# Editing a minibinder against a Megamonas YPEB domain

The target is a peptidase propeptide and YPEB domain from Megamonas, possibly one part of a longer protein.

Target sequence: MQSQIDDQKEFKGVKNVIPMDNRTEQQIEQHDVKVEKSGIISKEQAEIIVLENADMEAKDISRLKTKIENYYGKDIYDIEFYADNKEYNYNVDMYGGEILAMDYEIDKKYYAKLSGKPVDEAGAIELVKAQIPNCTTGDIKLKLEHDDDYLQYEGRAQVNGVLYEFTIDKNTGTFVEWKWKNHK

The site lies mostly on strands, where acidic side chains mix with lysines, tyrosines and the hydrophobic L163. A 93-residue minibinder meets it mainly through helices 2 and 4.

Starting binder: GISDERFAQIRASLRAAAAGRGFSGSALRQLQFAIAFPIVRNELSRDQARELLEDAREARAVQGGRNPRTNRRWARIERRLRDSLEELEREAQ

Backbone model:
């Protein structure tokens, strides 16, 4: 009876499903909020949104850095951090806090520590489909490539207006790179 | 084909890279997607794909020598454009 069905533990940034509505923090001044002056969410709100999407707390990350950038006419918070041997980057719309793009990459110095089972192309396709709801084999293009001494499946998929690009280590079935961007 | 404005924006970024300007990881990923979306949506013309591929090769020639990670990222841009052009040429037969 104490089992929690965590259907909200979706792949980060892939589904716009919010398992908990942590982004609707009213009473914001009690919860470490930053007041917006012009309809722009604060840097701190953007960082909260990102950590919730990554399923992480502030104690789990290091080297958090947030910059304001403009990419192709959109004003965004460009948020970088490290966690769990991965470099993360998020782009968050300053107006309303939508996550527009994200990526992570495992630092190559950790490749020798990866664990898992080798995958073939069909296995790599199934790993991608498990990450992206409603993804079909036909949505996926991937190729086996070399990166130094590592064989990797590099590929992409487009599902529901989101373009995904990824790299899977063949020897372990680990996503060593994962990124997506909404078509906006 | 994609619009002249979008095409010029992508070319400007590739040419800046060919001229030796550095790209942050985020800026490079934005460029990667600016190229990838038209490819996935079959929006590039054959001429546009050929021109972007030429630009990407020049950018990679400059940027790829910086370190292996940068070389891999620029090689991917080139490969995506090459594959797109090959597909477009096959469809034109």
């Amino acid at each position: 009876m104490q089992s929690q069905i965590d259907d909200q533990k979706e792949f980060k940034g892939v589904k716009n499903v919010i398992p908990m509505d942590n982004r609707t923090e009213q009473q914001i001044e009690q919860h470490d909020v930053k007041v917006e002056k012009s309809g722009i969410i604060s840097k701190e709100q953007a960082e909260i949104i990102v950590l919730e999407n990554a399923d992480m707390e502030a104690k789990d990350i290091s080297r958090l850095k947030t910059k304001i950038e403009n990419y192709y006419g959109k004003d965004i918070y460009d948020i970088e951090f490290y966690a769990d041997n991965k470099e993360y980057n998020y782009n968050v719309d300053m107006y309303g806090g939508e996550i527009l793009a994200m990526d992570y990459e495992i630092d190559k110095k950790y490749y020798a520590k990866l664990s898992g089972k080798p995958v073939d192309e069909a296995g790599a396709i199934e790993l991608v489909k498990a990450q992206i709801p409603n993804c079909t084999t036909g949505d996926i293009k991937l190729k086996l490539e070399h990166d130094d001494d590592y064989l990797q499946y590099e590929g992409r998929a487009q599902v529901n207006g989101v373009l995904y690009e990824f790299t899977i280590d063949k020897n372990t079935g680990t996503f060593v790179e994962w990124k997506w961007k909404n078509h906006k | 084909g994609i619009s002249d404005e979008r095409f010029a924006q992508i070319r400007a970024s590739l040419r800046a890279a060919a001229a030796g300007r550095g790209f942050s990881g985020s800026a490079l990923r934005q460029l990667q997607f600016a190229i990838a979306f038209p490819i996935v949506r079959n929006e590039l013309s054959r001429d546009q794909a050929r021109e972007l591929l030429e630009d990407a090769r020049e950018a990679r020639a400059v940027q790829g020598g910086r370190n292996p990670r940068t070389n891999r990222r620029w090689a991917r841009i080139e490969r995506r454009l090459r594959d797109s052009l090959e597909e477009l040429e096959r469809e034109a037969q």

Each candidate edits the parent, the best design so far. All structures and outcomes here come from computer predictions, with nothing measured in a lab.

## F33W

Problem: What does F33W do in helix 2?

Solution: Predicted affinity falls. Tryptophan covers the same target patch as phenylalanine: L163, E165, K179, W180 and K181. Binder S26 loses its hydrogen bond to target N91, but the contacts offer no clear explanation.

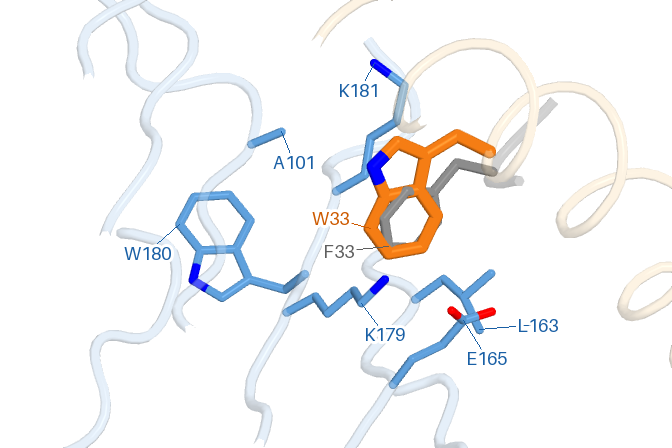
F33W near target L163, E165 and K179 to K181, with the old side chain gray, the new one orange and the target blue. These views use one predicted model apiece and draw its polar contacts as dashes; some don't hold up in repeat predictions, and the text doesn't count them.

## V40A

Problem: How does V40A fare in the same helix?

Solution: This candidate is expected to be a weaker binder. Valine rests against target R156 and L163, which alanine only grazes, so lost packing may be the cost.

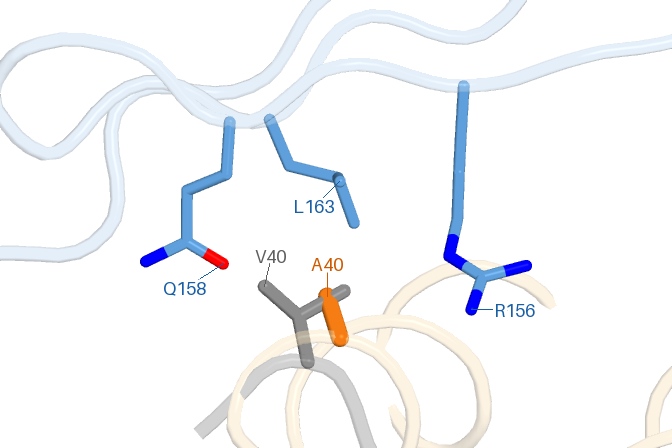
V40A near target R156, Q158 and L163.

## Q9E/A27R

Problem: What follows from Q9E in helix 1 and A27R in helix 2?

Solution: Predicted affinity falls sharply. Binder R27 gains packing against target Y71, while E9 gives up glutamine's contact with target Y72. Either edit could be responsible.

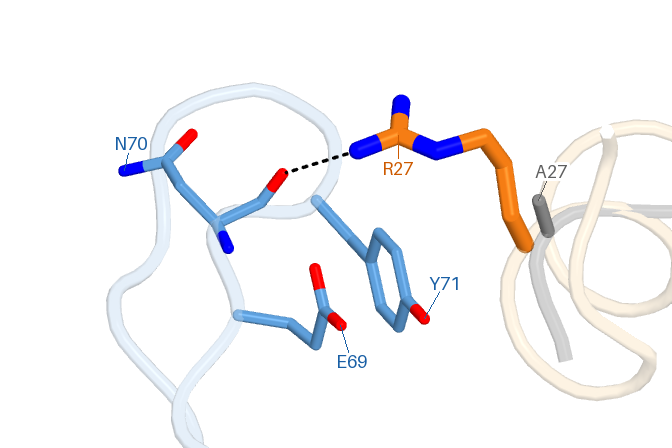
A27R near target E69, N70 and Y71.

## Q30P

Problem: How does helix 2 respond to Q30P?

Solution: A much weaker binder is expected, with no reliable placement on the target. Glutamine lies against target Y71 and Y72 and hydrogen-bonds to N91. Proline cannot make that bond and probably distorts the helix.

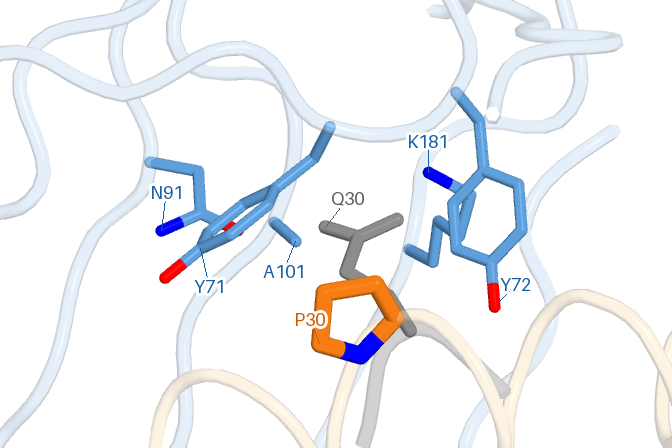
Q30P near target Y71, Y72 and N91.

## Q9R/S24D

Problem: What happens when Q9R joins the loop edit S24D?

Solution: Predicted affinity drops. Binder R9 keeps the contact with target Y72. Where serine only brushes target Y71, D24 forms a salt bridge with K67 but approaches E69 and D78, whose negative charge may offset the gain.

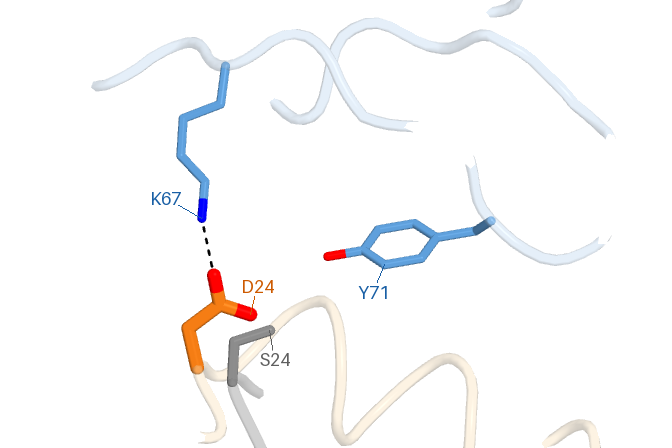
S24D near target K67 and Y71.

## F33W/V40A

Problem: What do F33W and V40A do together?

Solution: Predicted affinity rises, and this candidate becomes the parent. Binder W33 lies on target L163 and K179 to K181, A40 packs against L163, and binder R82 gains a salt bridge to target E145. Each edit loses alone, so the gain belongs to the pair. Perhaps the smaller side chain lets the helix settle around the larger one.

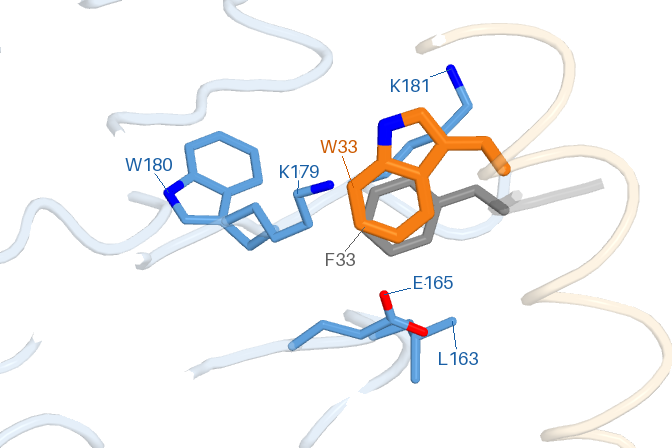
F33W near target L163, E165 and K179 to K181.

## R29L/I39W

Problem: What comes of the helix 2 edits R29L/I39W?

Solution: Predicted affinity plunges, and the binder's position becomes uncertain. In the parent, R29 pairs with target D78, E80 and D103 and hydrogen-bonds to N89, none of which leucine can do. That is a plausible cause, though added bulk at binder I39, which only skims target R156, could also matter.

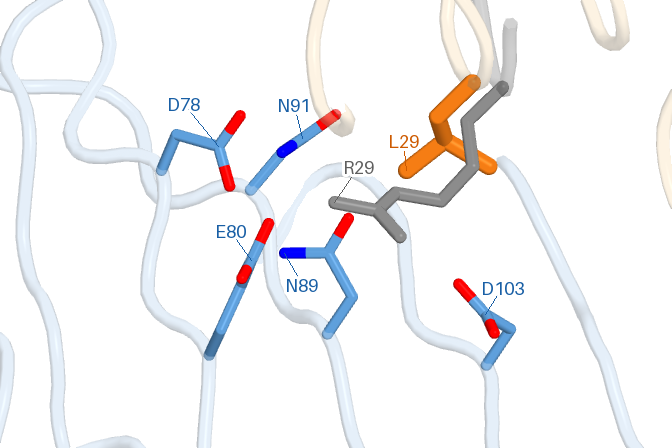
R29L near target D78, E80, N89 and D103.

## R41N

Problem: What does R41N change in helix 2?

Solution: The candidate is expected to be a stronger binder, and R41N carries forward. Arginine packs against and hydrogen-bonds to target H183, whereas asparagine bonds to Q158. A short, neutral amide may suit this spot near the target's positive R156.

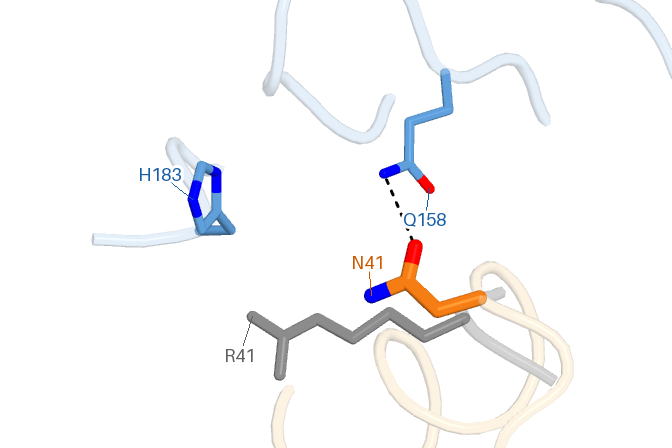
R41N near target Q158 and H183.

## N71D/R76K

Problem: How does N71D/R76K play out in helix 4?

Solution: Predicted affinity rises, so both edits enter the parent. Binder K76 keeps arginine's salt bridge to target E177 and trades the one to E105 for a hydrogen bond to T167. Binder position 71 has no lasting target contact before or after. Lysine may fit better, but neither edit is tested alone.

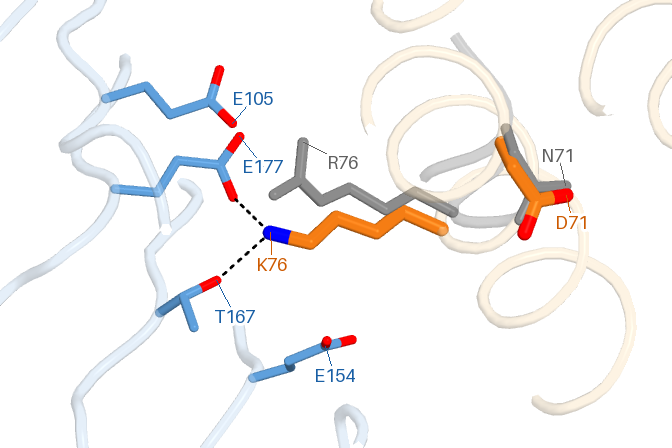
R76K and N71D, with target E105, E154, T167 and E177.

## R72Y/R79K

Problem: What is the effect of R72Y/R79K in helix 4?

Solution: A weaker binder is predicted. Binder Y72 swaps arginine's salt bridges to target E105 and D147 for a hydrogen bond to E177. Binder K79 keeps the bridge to target E154 and adds one to E145, which binder R82 loses. Removing the charge at 72 may contribute.

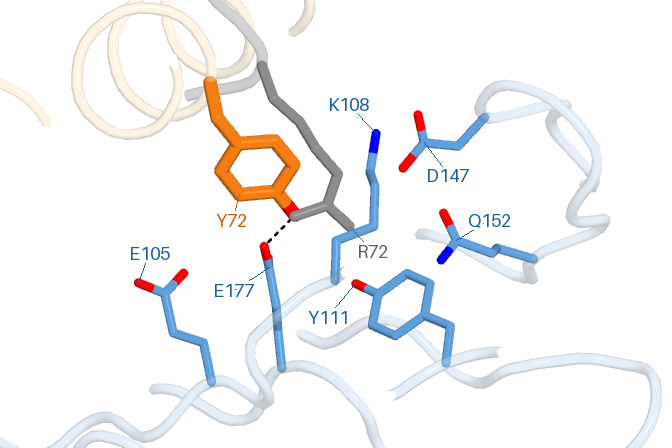
R72Y near target E105, D147 and E177.

## R29H/K76Q

Problem: What does R29H/K76Q do across helices 2 and 4?

Solution: Predicted affinity falls. Binder H29 hydrogen-bonds to target D103 but lacks arginine's salt bridges to D78 and D103. Binder Q76 likewise reduces the bridge with target E177 to a hydrogen bond, and loses T167. Both acidic patches seem to prefer a positive partner, though the effects cannot be separated.

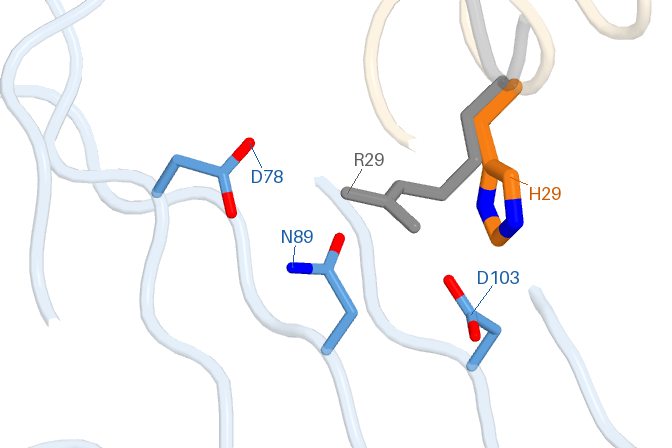
R29H near target D78, N89 and D103.

## A40V/R72K

Problem: What happens when A40V restores valine alongside R72K?

Solution: The candidate is expected to be a far weaker binder. Binder V40 regains packing on target R156, while K72 holds target D147 but loses E105. Valine also recreates the W33/V40 combination that fared poorly earlier, so both edits are suspects.

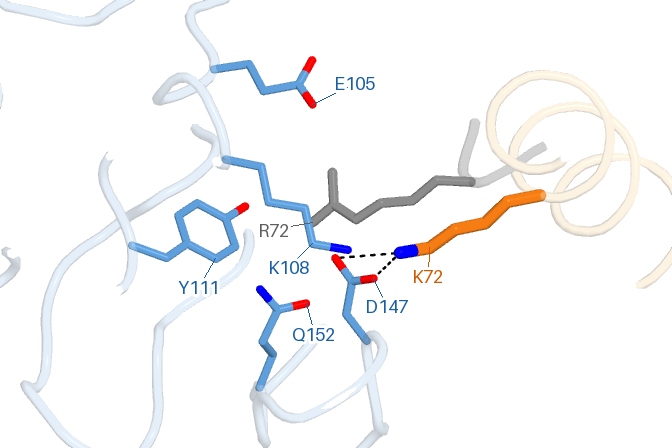
R72K near target E105, K108 and D147.

## N41S/R69M

Problem: How do N41S in helix 2 and R69M in helix 4 fare?

Solution: Predicted affinity declines. Binder S41 loses asparagine's hydrogen bond to target Q158, perhaps because it is too short. Binder M69 rests against target E105 in place of arginine's salt bridge to E87. Either loss could matter.

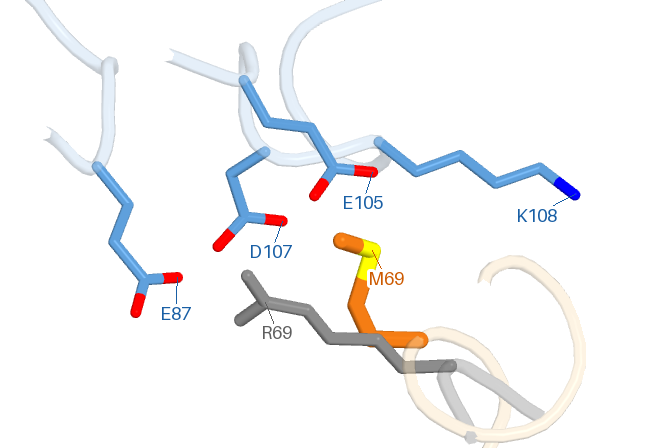
R69M near target E87 and E105.

## F37T/R79K

Problem: What follows from F37T in helix 2 together with R79K?

Solution: Predicted affinity falls steeply. The binder's F37 ring spans target L163, K181 and H183, but threonine reaches only H183. Binder K79 pairs with target E145 instead of E154 and nears the positive K143. Lost aromatic packing is a likely contributor, though it is not isolated.

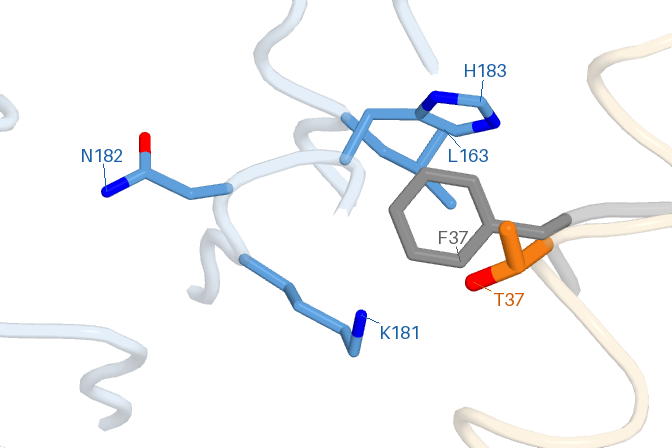
F37T near target L163, K181 and H183.

## K76R/R80F

Problem: How does helix 4 respond to K76R/R80F?

Solution: A much weaker binder is expected. Binder R76 keeps target E177 but loses T167 and approaches the positive K179. Binder F80 gives up arginine's salt bridge to target E165 and gains little packing. Both changes may hurt.

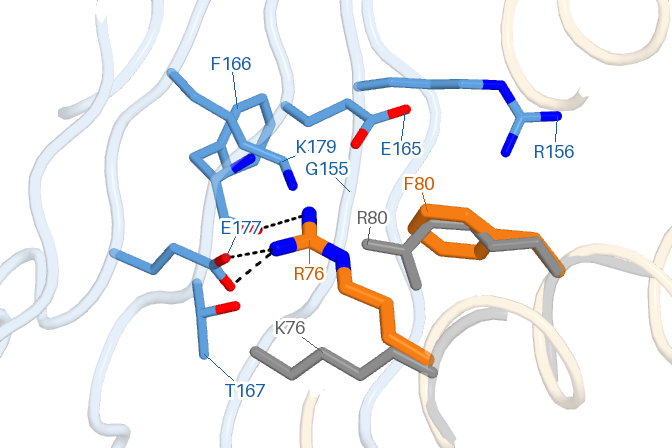
K76R and R80F near target R156, E165, T167, E177 and K179.

## S24D/E87R

Problem: What does S24D do when paired with E87R in helix 4?

Solution: Predicted affinity falls. Binder D24 only grazes target K67 here, and R87 loses glutamate's salt bridge to target K141. The charge reversal is a plausible cause, although S24D also appears in an earlier losing candidate.

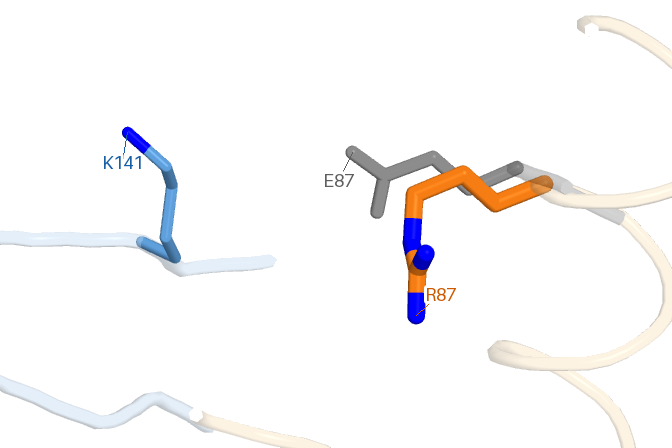
E87R near target K141.

## What this target wants

The best design carries F33W/V40A/R41N/N71D/R76K. It is expected to be a much stronger binder than the start, and its interface is modelled with confidence.

Final binder: GISDERFAQIRASLRAAAAGRGFSGSALRQLQWAIAFPIANNELSRDQARELLEDAREARAVQGGRNPRTDRRWAKIERRLRDSLEELEREAQ

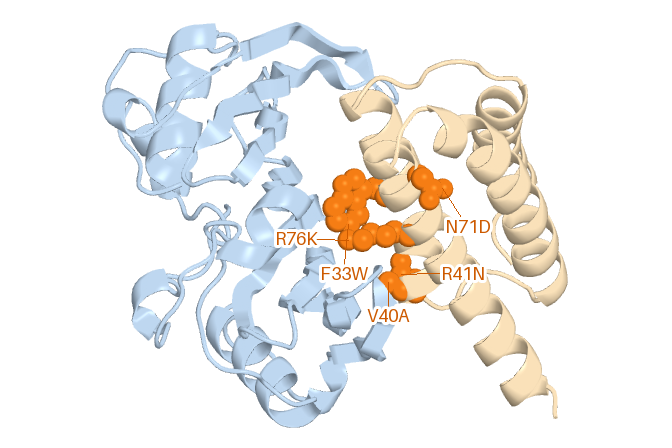
The final complex, with the target pale blue, the binder pale orange and the changed side chains as orange spheres.

On helix 2, the predictions favor aromatic rings at binder positions 33 and 37, over target L163 and K181, with W33 and the small A40 adopted as a pair. Around them, binder R29 meets target D78 and D103, Q30 bonds to target N91, and N41 bonds to target Q158.

On helix 4, they favor complementary charge. Binder R69, R72, K76, R79 and R80 face target E87, E105/D147, E177, E154 and E165, respectively, while the binder's acidic D83 and E87 meet target K143 and K141. Most of this evidence comes from paired edits, so individual preferences are tentative.

The predictions argue against proline at binder position 30, shrinking F37, and neutralizing or reversing the paired charges. Even arginine and lysine should not be assumed interchangeable, since in these models they often reach different partners.